Designing an antibody against fungal non-histone chromosomal protein 6

The target is non-histone chromosomal protein 6, a small DNA-binding protein of fungi. The site is mostly helical, with an acidic stretch alongside some hydrophobic and basic residues.

Target sequence: MPKAATKSKSGKGAKGGRKKDPNAPKRGLSAYMFFANEQRDNVREENPGISFGQVGKILGERWKALTDKQRAPYEAKAAADKKRYEDEKQAYNAQADGDDDSSS

Starting antibody Fv: VH: EVQLQQSGADLVKPGASVKLSCTASGFSSTDLIVHWVKQRPEQGLEWIGRIISKNGDTKYDPKFQGKATITTDTSSNTAYLQLSSLTSEDTAVYYCASKKVGSPLGIDYWGQGTSVTVSS VL: DIQMTQSPASLSASVGETVTITCRASGNILSNLAWYQQKQGKSPQLLVYSGDILADGVPSRFSGSGSGTQYSLKINSLQPEDFGSYYCQHYLNSPWTFGGGTKLEIK

The structures and binding outcomes described here are computed predictions, not laboratory measurements. Antibody residues are marked VH or VL and numbered sequentially along each chain; unmarked residues belong to the target. Each trial modifies the template, meaning the best design so far, and is compared with it.

1. Q: What do VH I33V and VL N93R do to the starting design? A: The predicted effect is positive, and both enter the template. VL Asn93 only grazes Glu45, whereas the longer, positive arginine forms a salt bridge with Asp41. VH Val33 rests against Glu46 as the isoleucine does, and VL Ser50 loses a hydrogen bond to Tyr74. The new bridge is a plausible reason, though neither substitution is tested alone.

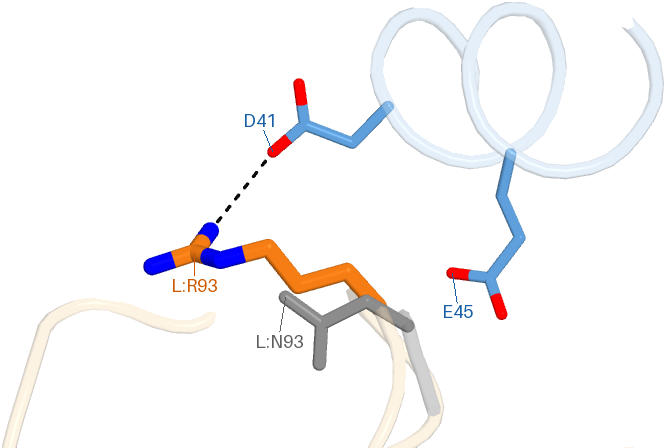
VL N93R near Asp41 and Glu45, with the old side chain gray, the new one orange and target residues blue. Here and below, any dashes link polar atoms that lie close in one sampled model; only those that persist from model to model count as bonds in the text.

2. Q: How does VH K99R/V101R fare in CDR-H3? A: It is less likely to bind, by the model, so the template stays. VH Arg99 keeps the lysine's salt bridge to Glu46 but sits near the positive Arg62, while VH residue 101 still only brushes Glu46. The VH Arg50 bridge to Glu45 and the VH Gly102 backbone hydrogen bond to Glu46 disappear. Even an acidic patch may have basic neighbours that resist arginine.

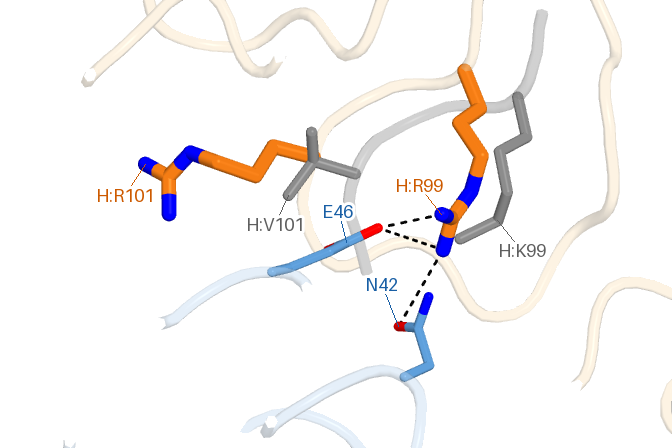
VH K99R/V101R with Asn42 and Glu46.

3. Q: What about VH N55A with VL S50K? A: The predicted effect is strongly negative, and the pair is dropped. In the template, VH Asn55 grazes Pro48 and VL Ser50 hydrogen-bonds to Glu38. The variant cannot be placed reliably, so the idea that lysine is too large for the serine's space remains a guess.

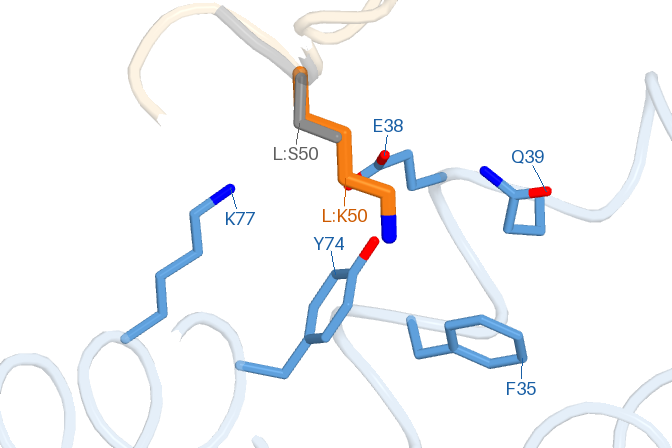
VL S50K laid onto the template's pose, near Glu38, Tyr74 and Lys77.

4. Q: What follows from VH I52M and VL L30F? A: The model finds binding less likely, and neither is kept. VH Met52 lies against Glu46 like the isoleucine, and VL Phe30 skims Asn37 and Glu38 like the leucine. These unchanged contacts do not explain the decline.

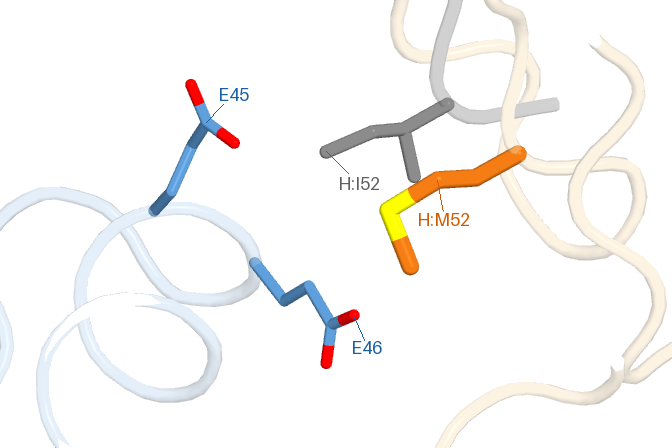
VH I52M beside Glu45 and Glu46.

5. Q: And VH I52L with VL L30I, at the same positions? A: This pair has a positive predicted effect and joins the template. VH Leu52 adds Pro48 to the existing Glu46 contact, VL Ile30 settles against Asn37, and VH Asp57 now meets Pro48 too. Both substitutions move a branch without changing size, suggesting that shape matters at one or both positions.

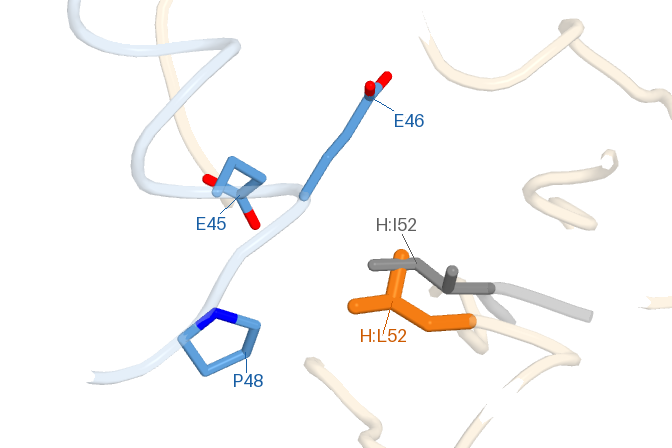
VH I52L with Glu45, Glu46 and Pro48.

6. Q: What does VH R50I/P104A do? A: Binding is much less likely, by the model, and the template stands. Isoleucine cannot replace the salt bridge from VH Arg50 to Glu45, and VH Ala104, like the proline, makes only faint contact around Gln39 and Tyr74. Packing from VH Val33 to Glu46, and from VH Leu52 and VH Asp57 to Pro48, is lost. New contacts from VH Lys54 and VL Asn32 apparently cannot compensate.

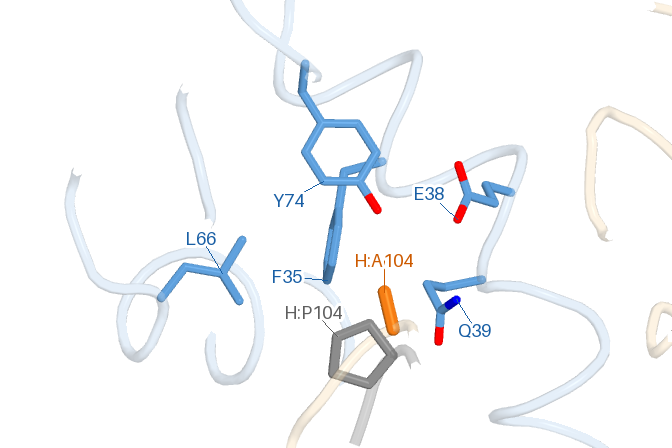
VH P104A near Phe35, Gln39, Leu66 and Tyr74.

7. Q: How do two acidic substitutions, VH N55D/K100E, perform? A: Their predicted effect is strongly negative, so both are discarded. VH Asp55 trades a slight touch on Pro48 for a salt bridge with Arg44, and VH Glu100 loses the lysine's faint contact with Glu46. The antibody shifts, losing the VH Val33 packing, the VL Arg93 bridge and the VL Ser94 backbone hydrogen bond to Glu45. One new bridge seems a poor exchange for these.

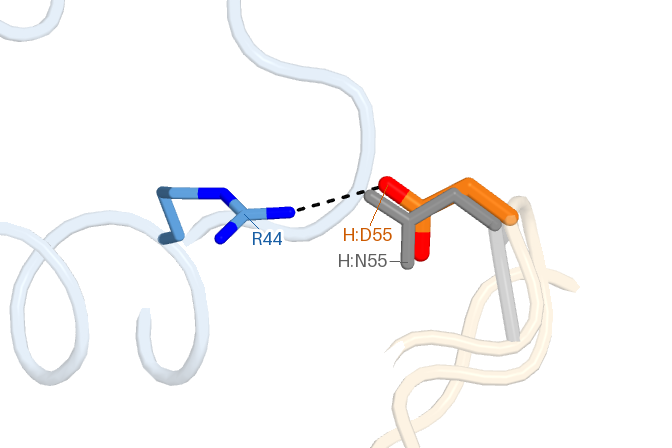
VH N55D near Arg44, with the template laid onto the new pose.

8. Q: What is the result of VL D56H/L92F? A: The variant is far less likely to bind, by the model, and is set aside. VL His56 loses the aspartate's marginal contact with Lys69, while VL Phe92 leans on Asp41 as the leucine does. Lost charge attraction or added bulk may matter, but the contacts hardly explain so large a drop.

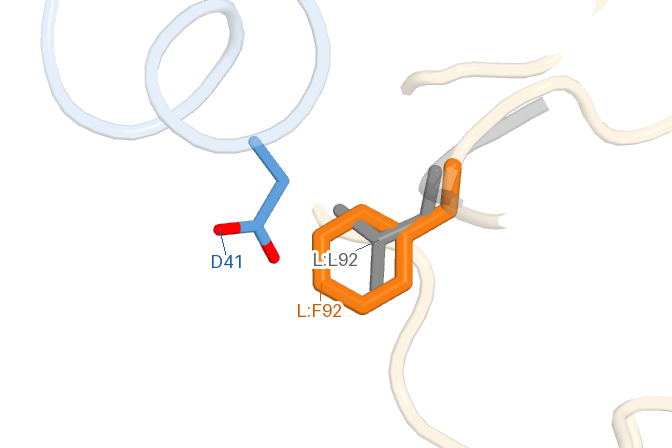
VL L92F beside Asp41.

9. Q: What does VH V101Y do alone? A: The predicted effect is about neutral, leaving the template unchanged. Where valine grazes Glu46, tyrosine lies against Glu46 and Asn47 and hydrogen-bonds to the latter. VH Lys54 also bonds to Asn47, and VH Pro104 closes on Leu66. Extra contacts do not necessarily improve predicted binding.

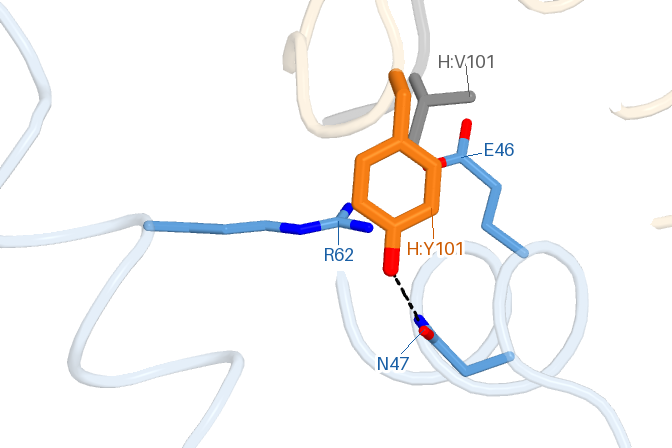
VH V101Y with Glu46, Asn47 and Arg62.

10. Q: How does VL L92D turn out? A: It has a large negative predicted effect and is not kept. VL Leu92 rests on Asp41, so an aspartate would probably replace that packing with repulsion between acids. No dependable pose emerges to confirm this.

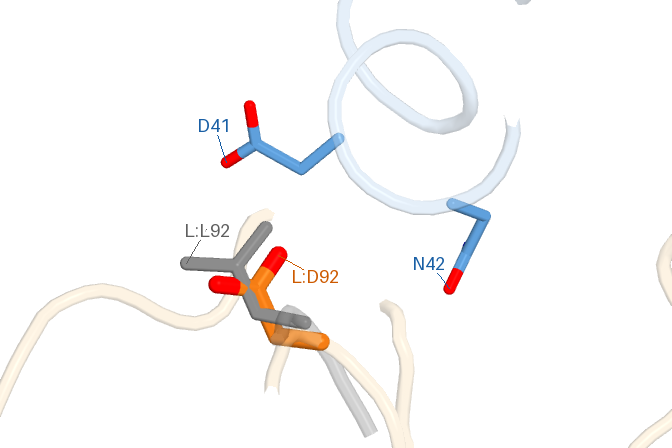
VL L92D with Asp41 and Asn42.

11. Q: What comes of VH D57Y with VL R93D? A: By the model, binding becomes much less likely, and the template is retained. VH Tyr57 preserves the Pro48 contact, but VL Asp93 gives up the bridge to Asp41 and merely brushes Glu45. Reversing the charge beside two acids is the likelier cause, despite new contacts from VH Pro104 to Leu66 and VL Asn32 to Asn42.

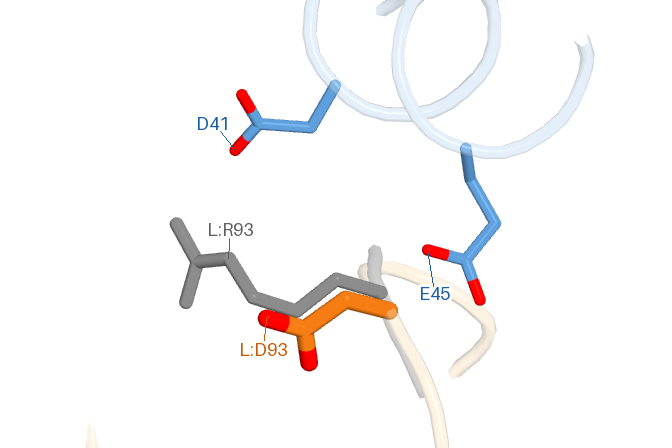
VL R93D near Asp41 and Glu45.

12. Q: What happens when VH G102Q adds a side chain? A: Predicted binding is essentially unchanged, and glycine stays. Its backbone hydrogen bond to Glu46 gives way to light glutamine contacts with Glu61 and Arg62. The VH Val101 backbone bonds to Arg62 and VH Pro104 meets Leu66, but VH Lys99 approaches the like-charged Arg62 and VH Asp57 leaves Pro48. Gains and losses appear to cancel.

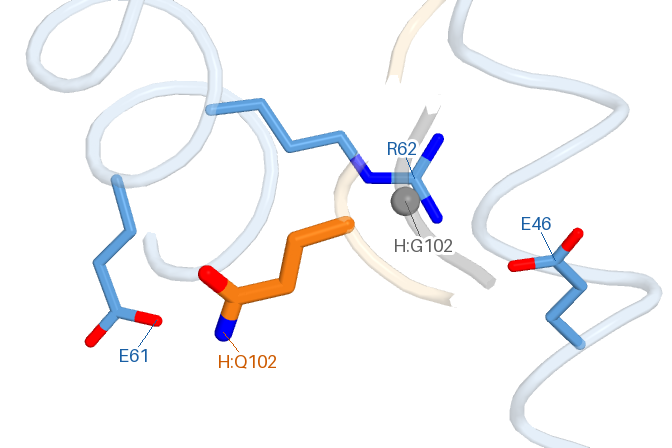
VH G102Q with Glu46, Glu61 and Arg62.

13. Q: What about VL R93H/S94E in CDR-L3? A: The predicted effect is strongly negative, and neither carries forward. VL His93 lacks the bridge to Asp41. VL Ser94 hydrogen-bonds to Glu45 through both backbone and side chain, whereas glutamate presses a like charge against it. VH Asp57 also loses Pro48. Either substitution could be responsible.

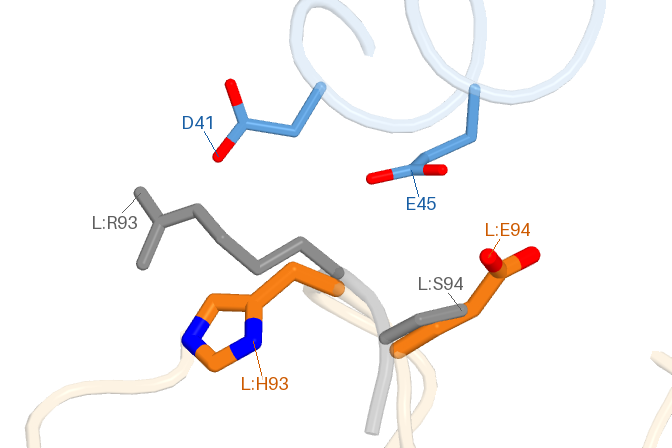
VL R93H/S94E beside Asp41 and Glu45.

14. Q: How do VH D57P and VL R93V fare? A: The design is far less likely to bind, by the model, so the template holds. VH Pro57 loosens the Pro48 contact, VL Val93 cannot bridge to Asp41, and VH Val33 leaves Glu46, although VL Asn32 gains a bond to Asn42. Aspartate, histidine and valine in place of VL Arg93 all accompany large losses, which points to its bridge, though each comes with another substitution.

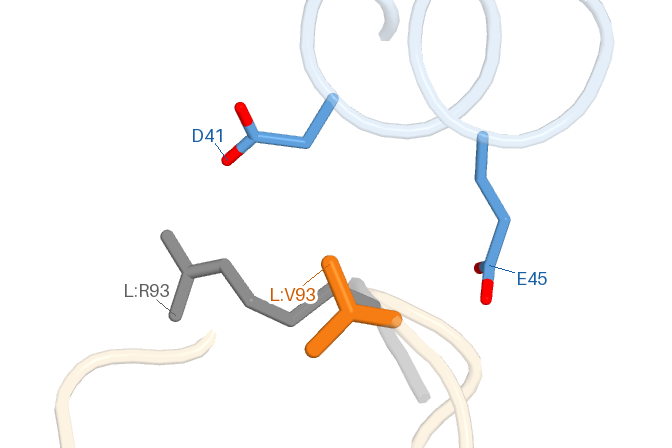
VL R93V with Asp41 and Glu45.

15. Q: What do VH S103K and VL I53Q do? A: The predicted effect is very negative, and both are dropped. In the template, VH Ser103 skims Gln39 and Asn42, and VL Ile53 sits against Pro73. Crowding by lysine or loss of hydrophobic contact is conceivable, but the variant's placement is too uncertain to tell.

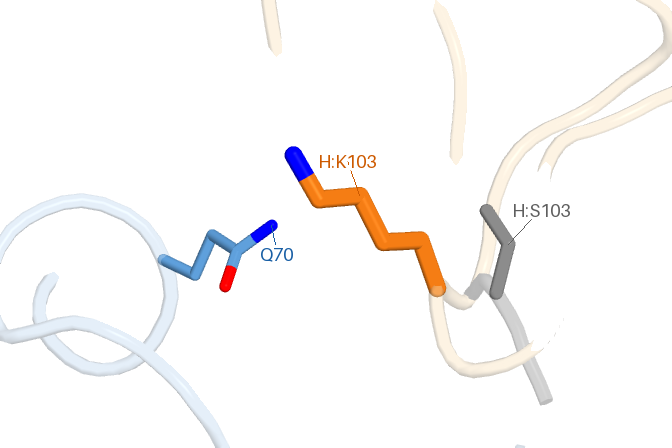
VH S103K laid onto the template's pose, with Gln70.

16. Q: And VH S103Q with VL N32I? A: The model makes binding much less likely, leaving the template as it is. VL Asn32 hydrogen-bonds to the Glu38 backbone, which an isoleucine side chain cannot do, and VH Ser103 again becomes larger. Without a trustworthy pose, neither explanation can be checked.

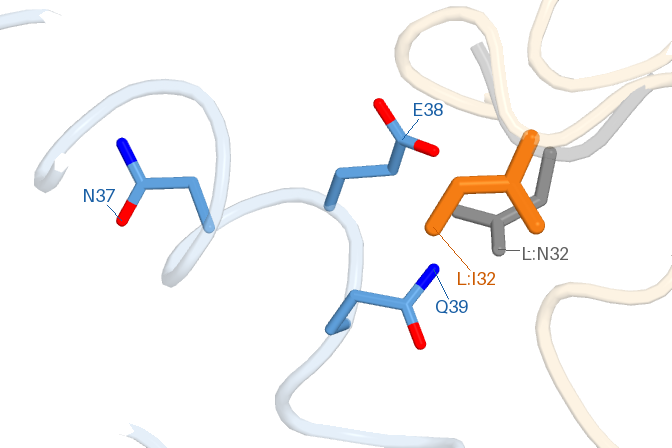
VL N32I laid onto the template's pose, near Asn37, Glu38 and Gln39.

17. Q: What follows from VL S31D/D56N? A: The predicted effect is negative, and the pair is not adopted. VL Ser31 lightly touches Glu38 and Lys77; aspartate bridges to Lys77 but also presses against the negative Glu38. VL Asn56 still grazes Lys69, now without a complementary charge. Repulsion and lost attraction may outweigh the bridge.

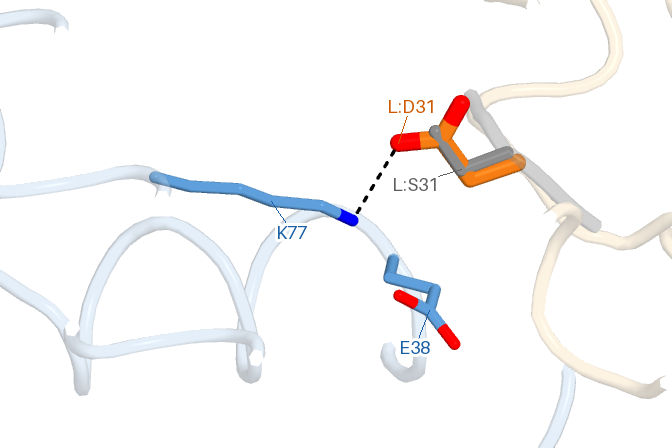
VL S31D with Glu38 and Lys77.

18. Q: What does VH P104I do alone? A: The design is more likely to bind, by the model, and becomes the template. Proline only skims Gln39, Leu66 and Tyr74, whereas isoleucine nestles against Phe35, Gln39, Leu66 and Gln70. VL Tyr49 gains a hydrogen bond to Gln70, and the VL Leu54 backbone gains one to Lys69. The larger nonpolar side chain probably fills a partly hydrophobic hollow that proline and alanine leave open.

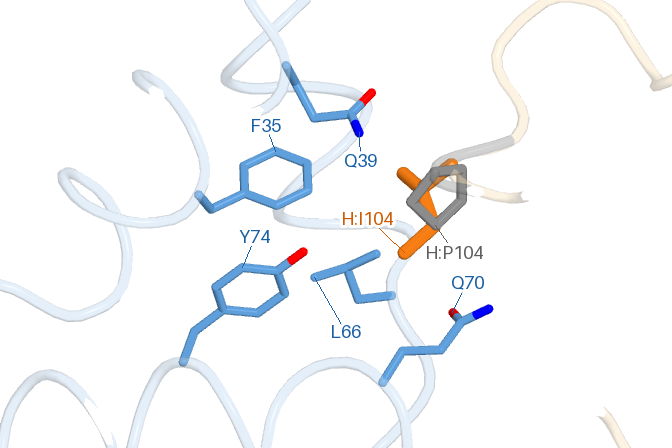
VH P104I among Phe35, Gln39, Leu66, Gln70 and Tyr74.

The best design combines VH I33V/I52L/P104I with VL L30I/N93R. By the model, it is far more likely to bind than the starting antibody, and its interface is predicted with confidence.

Final sequence: VH: EVQLQQSGADLVKPGASVKLSCTASGFSSTDLVVHWVKQRPEQGLEWIGRILSKNGDTKYDPKFQGKATITTDTSSNTAYLQLSSLTSEDTAVYYCASKKVGSILGIDYWGQGTSVTVSS VL: DIQMTQSPASLSASVGETVTITCRASGNIISNLAWYQQKQGKSPQLLVYSGDILADGVPSRFSGSGSGTQYSLKINSLQPEDFGSYYCQHYLRSPWTFGGGTKLEIK

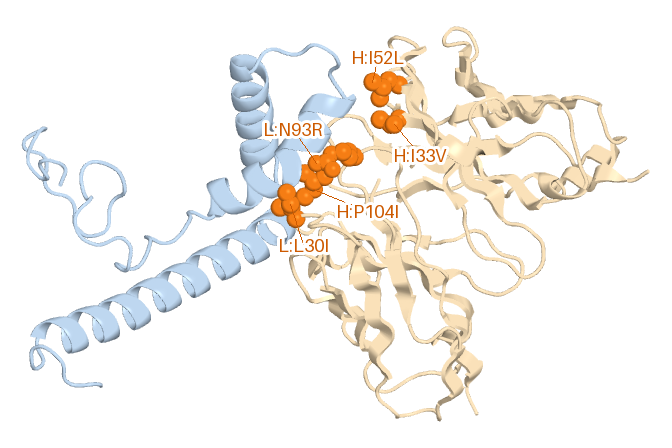
The final complex, with the target pale blue, the antibody pale orange and the substituted side chains as orange spheres.

Along the acidic stretch, the predictions favor well-placed positive side chains: VL Arg93 facing Asp41 and VH Lys99 facing Glu46. VH Arg50 also seems worth keeping, although its bridge to Glu45 is not among the final contacts. Compact polar residues supply hydrogen bonds, VL Ser94 to Glu45 and both VL Asn32 and VL Ser50 to Glu38, while the acidic VL Asp56 pairs with Lys69.

For packing, they favor branched aliphatic side chains. The clearest case is VH Ile104 against Phe35 and Leu66, joined by VL Leu92 on Asp41, VH Leu52 on Glu46 and Pro48, VH Val33 on Glu46, VL Ile30 on Asn37 and Glu38, and VL Ile53 on Pro73.

The predictions disfavor acids facing Glu38, Asp41 or Glu45. With less certainty, because the substitutions come in pairs, they also disfavor arginine near Arg62 and long side chains at VL 50 or VH 103. A new contact is no guarantee of a predicted gain, especially when it disturbs those already in place.